Edits to a minibinder against NrdR

The target is the bacterial transcriptional repressor NrdR: MRCPFCRSDNDRVIDSRAGDDGASIRRRRECLSCKKRFTTYERFERQFLAVVKKDGEKEPFDRDKIKRGLAKACWKRPVTEDDIEGVITTLETELYGAYESELPSGVLGARLMELLRHLDQVAYVRFASVYREFKDVRDFVDELEPILAESYRSQQGTKSTQSEGAAAPSDLS

The starting binder is: GYRELARVKKEIMALMRKIAKENPRLKGLIEDTIEEMIYMDDSIDNLRIIIADVAIIAMKDGGNQELLDLLQRYVNVVVELAQ

A model of the two together, with the target as the first chain:
Amino acid sequence: MRCPFCRSDNDRVIDSRAGDDGASIRRRRECLSCKKRFTTYERFERQFLAVVKKDGEKEPFDRDKIKRGLAKACWKRPVTEDDIEGVITTLETELYGAYESELPSGVLGARLMELLRHLDQVAYVRFASVYREFKDVRDFVDELEPILAESYRSQQGTKSTQSEGAAAPSDLS
Amino acid sequence: GYRELARVKKEIMALMRKIAKENPRLKGLIEDTIEEMIYMDDSIDNLRIIIADVAIIAMKDGGNQELLDLLQRYVNVVVELAQ
């Protein structure tokens, strides 16, 4: 591969190891021209997946863009980086399993909002407001009403199932 | 424009402070939202996050219509700025 220091395309692999839970191969490489060493990672290339917008334009499925949007929606929320990573991993598994080459942007957004709704209600509404570009307070109210009603019913319906977790605090914001 | 945004923000913050006195369980959420309104930059995405947070406060305060009406004025400014 092209050396990141001198740009010569002449190197050898001096070590290879399984990396990151076996999801990648970590290779130590030495440039034969400048003798500097660098590390590369090989991952399974996911098949191409395009997100089709309402106007018919396509853009690639972009994991990092989704992660940045989630991080912004979760700012100052009791949501960890691991929680965000879990949402993205779940999303990737479902979408790459269900779609071969293209998915509607509406499906992507709807699934993200569903995952967020179970993670943090505030983050969900923040994300929905940015993603859908709400233009009227009624749009926000319409999103909030079922969430608040469901949260109340869910708290009443799940009290008996939560008795095993004595340290399971109420997670209110 | 931005002058109207600043004016509506002040009105919203004043009403939310009144709500916090009358409904102390919302005090923490209200104080966090006021901090956002003062210190976050006025990018369109940040302004939309503020709308979401204020809407949540209004709905948790029994659908506070006075706050929702002020919020609609704020939303109208944000929509105009987003163009």

All structures and effects on binding described here are computed predictions, not measurements.

The first candidate puts leucine in place of the binder's Ala52, and predicted affinity is essentially unchanged. The alanine, on helix 3, sits against target Val125, Arg126 and Phe140. Leucine reaches Val122 and Leu144 but gives up Phe140, while the binder's Glu35 and Glu36 lose their salt bridges and its Arg48 loses a backbone hydrogen bond. The gains and losses may cancel, and the starting sequence remains the working design.

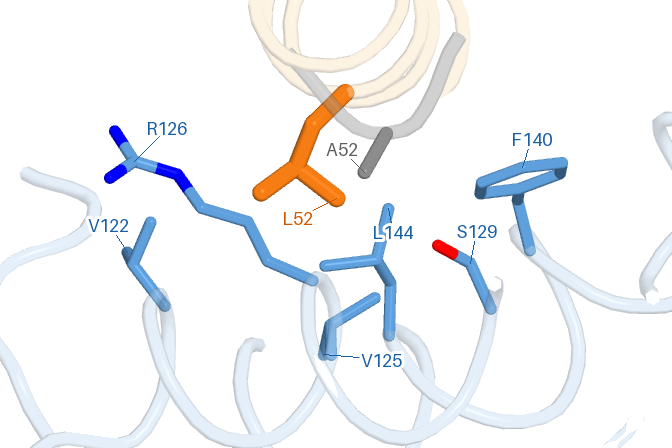
Leucine (orange) in place of Ala52 (gray), with target residues including Val122, Val125, Phe140 and Leu144 in blue. Dashes in these pictures mark polar contacts in a single prediction; the text goes by what most predictions agree on, which may be fewer bonds.

Glutamine in place of Asp53, also on helix 3, is neutral in the calculation and is not kept. The aspartate forms a salt bridge with target Arg126. Glutamine lacks the charge but still rests against that arginine and also reaches target Trp75, which suggests that packing can stand in for the ion pair.

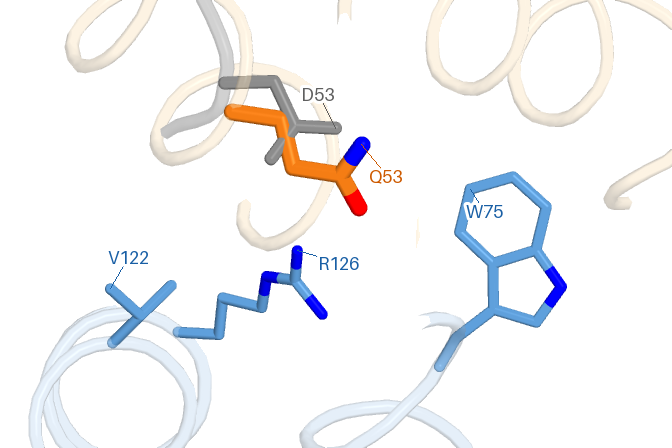
Glutamine in place of Asp53, with target Trp75, Val122 and Arg126.

Methionine in place of Leu71 and phenylalanine in place of Gln72 are together predicted to weaken binding greatly. Both original residues, on helix 4, touch target Val137, and Gln72 also hydrogen bonds to its backbone. A phenylalanine side chain cannot make that bond, but the candidate has no reliable placement on the target, and neither edit can be singled out.

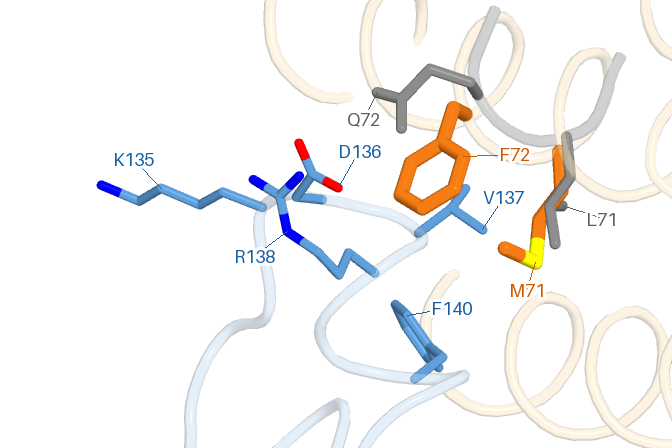
Methionine in place of Leu71 and phenylalanine in place of Gln72, overlaid on the working design's pose near target Asp136, Val137 and Phe140.

With serine in place of Arg48 and glutamate in place of Leu71, predicted affinity is much lower. Arg48, on helix 3, lies along target Ser129, Val130 and Glu133. Serine keeps the backbone hydrogen bond to Ser129 and the Val130 contact but falls short of Glu133. The new glutamate still meets target Val137, and binder Ala52 loses target Phe140. Reduced packing and a charge beside a nonpolar side chain could both contribute.

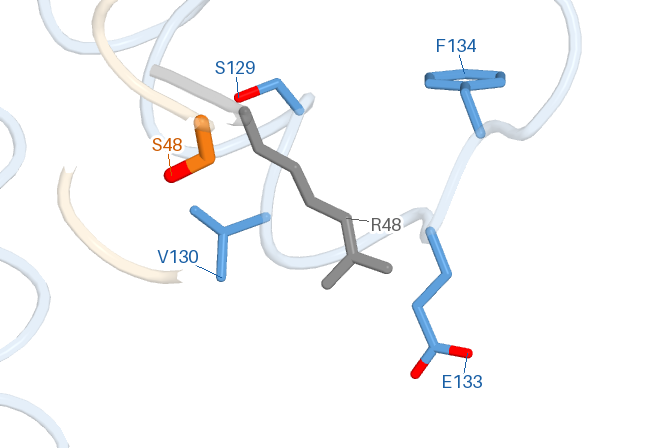
Serine in place of Arg48, with target Ser129, Val130, Glu133 and Phe134.

The calculation strongly disfavors glutamate in place of Arg48 combined with valine in place of Ile49. In the working design, Ile49 leans on target Lys72 and Arg126. Valine would have less reach, and glutamate might repel target Glu133, but without a dependable model of this complex both ideas remain conjecture.

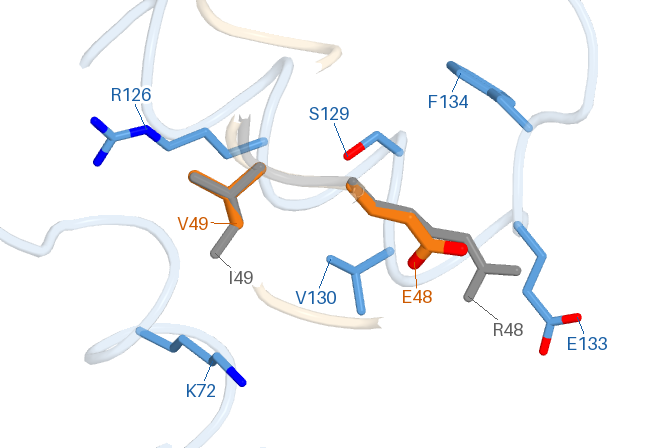
Glutamate in place of Arg48 and valine in place of Ile49, overlaid on the working design's pose near target Lys72, Arg126, Val130 and Glu133.

Next come tyrosine in place of Ala52 and arginine in place of Gln72, and the predicted effect is strongly negative. No convincing bound arrangement emerges. A tyrosine ring may be too large for the alanine's space among target Val125, Arg126 and Phe140, and arginine may not reproduce the glutamine's hydrogen bond to the target backbone.

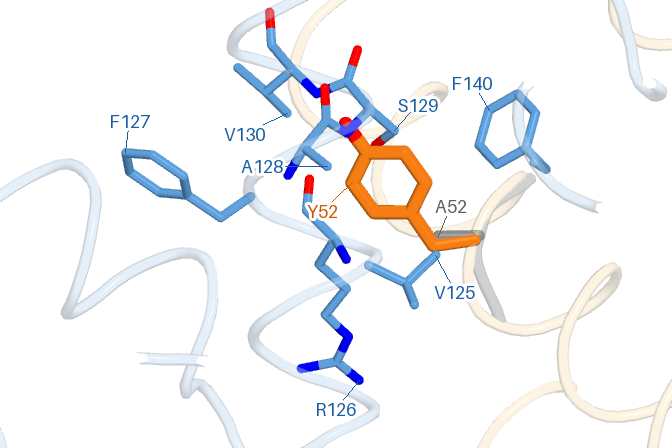
Tyrosine in place of Ala52, overlaid on the working design's pose near target Val125, Arg126, Ser129 and Phe140.

Leucine in place of Ala52, now with valine in place of Gln72, is predicted to weaken binding sharply. The binder's position is again uncertain. Because the leucine alone is neutral, suspicion falls on the valine, by itself or in this combination. Its side chain cannot hydrogen bond to target Val137, and its branching suits a helix less well than glutamine's straight chain.

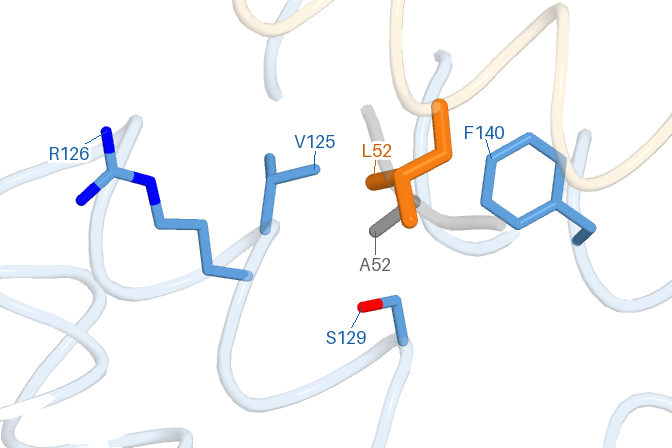
Leucine in place of Ala52, with target Val125, Arg126, Ser129 and Phe140.

Glutamine in place of Ile49 together with tyrosine in place of Gln72 gives far lower predicted affinity. There are no trustworthy new contacts to inspect. One edit makes a hydrophobic packing residue polar, while the other sets a bulky ring where an amide meets the backbone of target Val137, so either could be responsible.

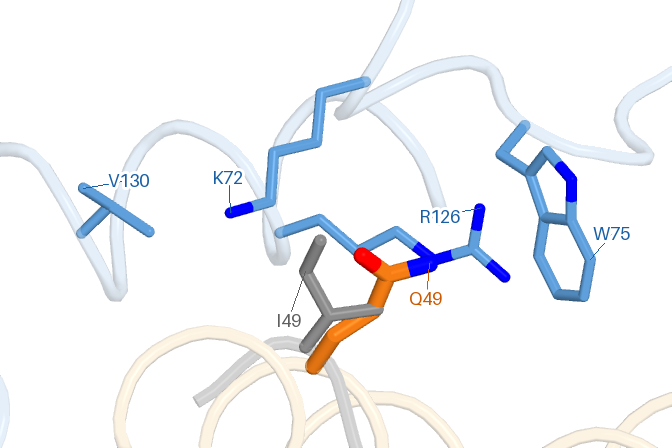
Glutamine in place of Ile49, with target Lys72, Trp75, Arg126 and Val130.

A candidate with aspartate in place of Glu35 and alanine in place of Asp53 is disfavored by the calculation. On helix 2, the shorter acid preserves the salt bridge to target Lys76. The alanine loses the bridge to target Arg126 and makes no lasting contact, and added packing elsewhere does not compensate. Since glutamine is tolerated at 53, losing contact altogether may matter more than losing charge, although the edits are not tested separately.

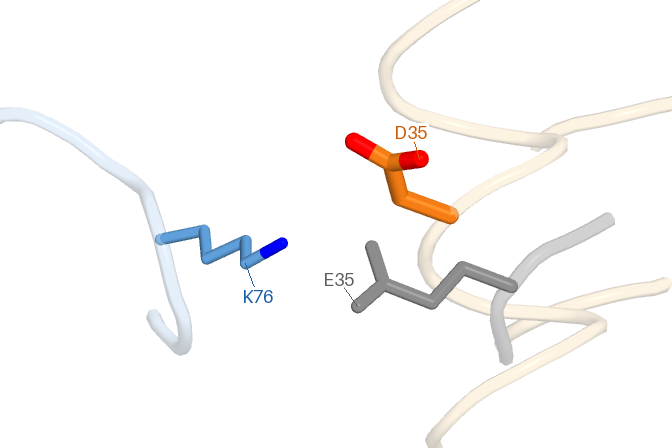
Aspartate in place of Glu35, with target Lys76.

Aspartate in place of Glu36, on helix 2, is predicted to strengthen binding greatly. The glutamate rests on target Trp75 and pairs with Arg126. Aspartate, one methylene shorter, instead hydrogen bonds to Trp75 and forms a salt bridge with Lys76, so its carboxylate seems better placed for this target loop. Elsewhere, binder Val75 gains contact with target Asp136, and binder Arg48 loses its backbone hydrogen bond. This candidate becomes the working design.

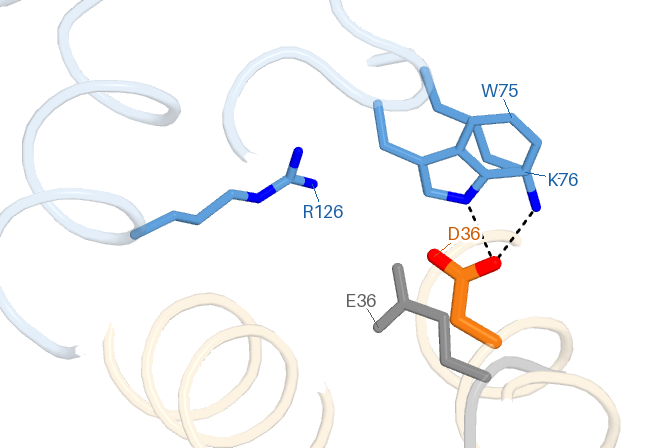
Aspartate in place of Glu36, with target Trp75, Lys76 and Arg126.

Glycine in place of Arg25 leaves predicted affinity about where it is. Neither residue at this helix 2 position holds a persistent contact with the target, which probably explains the indifference. The working design keeps its arginine.

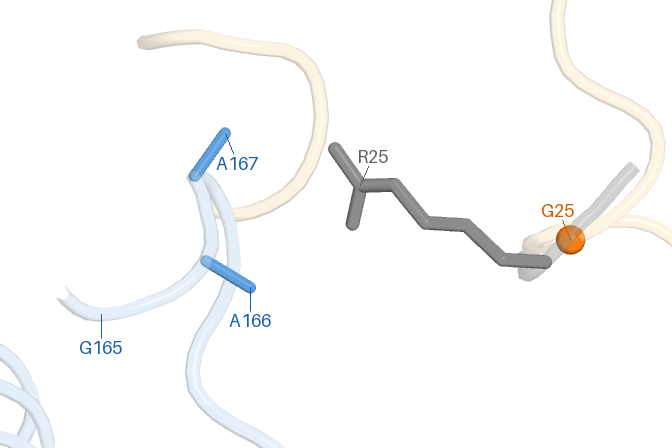
Glycine in place of Arg25, with target Gly165, Ala166 and Ala167.

Pairing lysine in place of Arg25 with alanine in place of Val75 has no appreciable predicted effect. Position 25 still does not engage the target. On helix 4, Val75 contacts target Lys135, Asp136 and Val137, whereas alanine only grazes Lys135 and Val137. That packing may be dispensable, or a new hydrogen bond from binder Arg48 to the backbone of target Phe134 may offset its loss. Neither edit is kept.

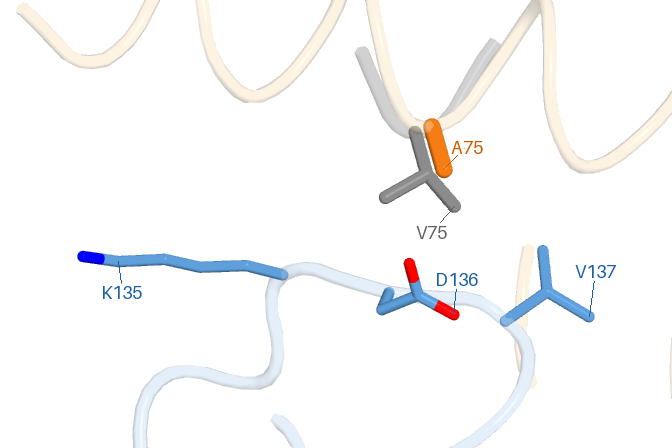
Alanine in place of Val75, with target Lys135, Asp136 and Val137.

Threonine in place of Ile49 with tyrosine in place of Leu68 is heavily disfavored by the calculation. The smaller, more polar threonine keeps target Arg126 but loses target Lys72. On helix 4, tyrosine settles against target Val137 and Val141, which the leucine only brushes, so added contact does not guarantee a better prediction. Poorer hydrophobic packing at 49 would fit the valine and glutamine candidates too, but each of those also carries a second edit.

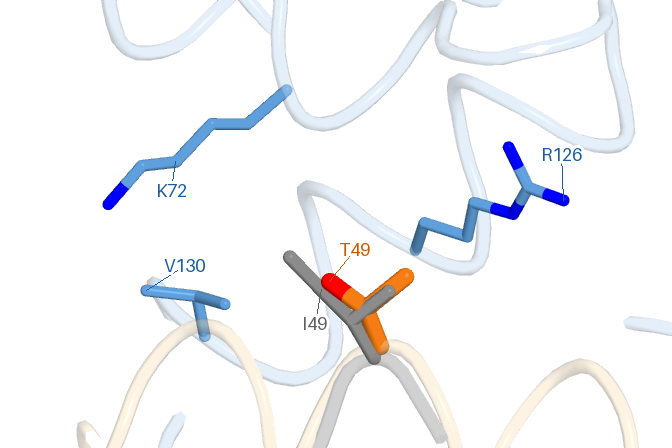
Threonine in place of Ile49, with target Lys72, Arg126 and Val130.

With phenylalanine in place of Leu29 and asparagine in place of Asp42, predicted affinity is higher. Leu29, on helix 2, makes only glancing contact with target Leu172, while the phenylalanine ring lies against target Val122. Position 42, in a binder loop, has no stable target contact before or after. The new hydrophobic contact is the more visible explanation, though removing a negative charge could also matter. Both edits enter the working design.

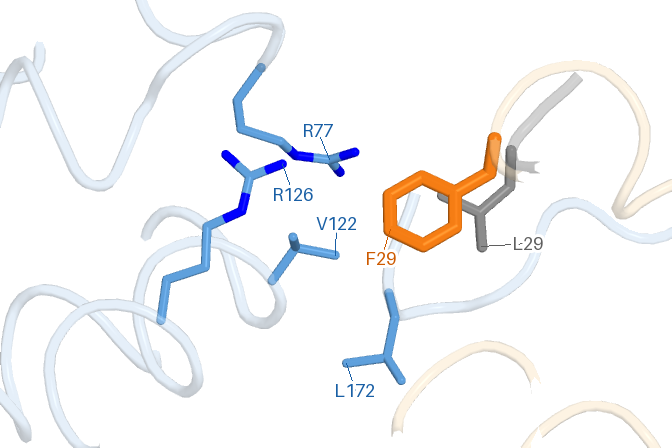
Phenylalanine in place of Leu29, with target Arg77, Val122, Arg126 and Leu172.

Tyrosine in place of Phe29 and tryptophan in place of Asp36 together make little difference to predicted binding. Tyrosine only skims target Val122 and Arg126. Tryptophan exchanges the aspartate's hydrogen bond and salt bridge for packing against target Lys72 and Trp75, and binder Met40 loses Trp75. New salt bridges, from binder Asp32 to target Lys76 and from binder Arg48 to target Glu133, may help balance the exchange. The working design retains Phe29 and Asp36.

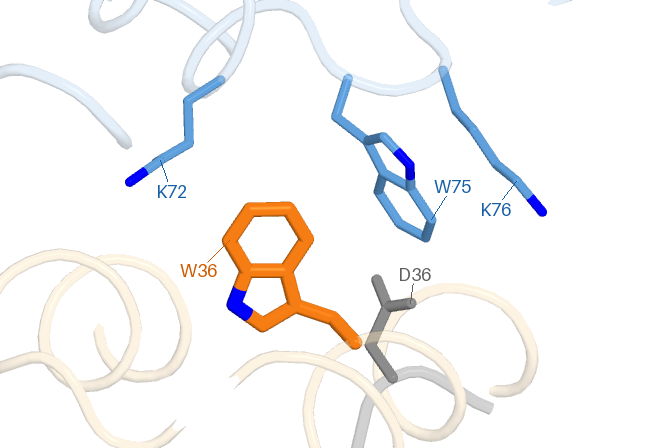
Tryptophan in place of Asp36, with target Lys72, Trp75 and Lys76.

For glycine in place of Ile51 and arginine in place of Lys60, both on helix 3, the predicted effect is positive. Arginine keeps the lysine's contact with target Leu172 and extends to Ser173, while glycine gives up most of the isoleucine's contact with target Phe140. Binder Ile49 gains target Val130, and binder Leu68 closes on target Val137 as binder Val75 leaves it. The helices may be settling differently, but the contacts do not show which edit helps. Both are carried forward.

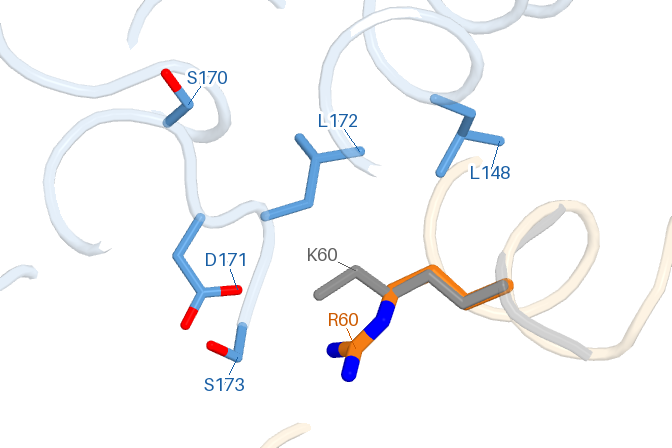
Arginine in place of Lys60, with target Leu148, Asp171, Leu172 and Ser173.

That candidate is the best of the series, with predicted affinity far above that of the start. It carries Phe29, Asp36, Asn42, Gly51 and Arg60, and its sequence is: GYRELARVKKEIMALMRKIAKENPRLKGFIEDTIEDMIYMDNSIDNLRIIGADVAIIAMRDGGNQELLDLLQRYVNVVVELAQ

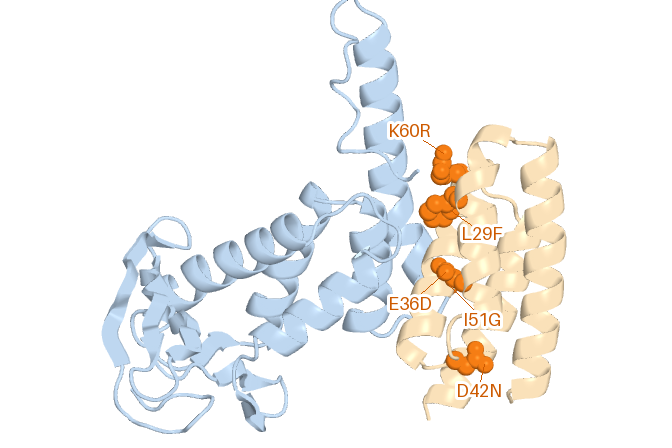
The final complex, with the target in pale blue, the binder in pale orange and side chains that differ from the start as orange spheres.

Against NrdR, the predictions favor a hydrophobic center with well-placed polar groups around it. On binder helix 3, Ala52, Ala55, Ile56 and Met59 cover target Val122, Val125, Phe140, Val141, Leu144 and Leu148, though of these binder positions only 52 is varied. Beside them, the favored design keeps a long, basic Arg48 along target Ser129 and Glu133, a hydrophobic Ile49, and a residue at 53 that reaches target Arg126, as aspartate and glutamine both do. On helix 4, nonpolar Leu71 and the hydrogen-bonding amide of Gln72 meet target Val137.

The clearest single preference is for aspartate over glutamate at binder position 36, facing target Trp75 and Lys76. Phenylalanine at 29 and arginine at 60 are also favored, but each only as part of its pair of edits, while binder positions 25 and 75 tolerate the changes tried. The predictions argue against replacing Gln72, shortening Arg48 or reversing its charge, making Ile49 smaller or polar, charging Leu71, trimming Asp53 to alanine, or putting tyrosine at 52 or 68. All of those cautions come from paired edits, so they apply most firmly to the combinations tried.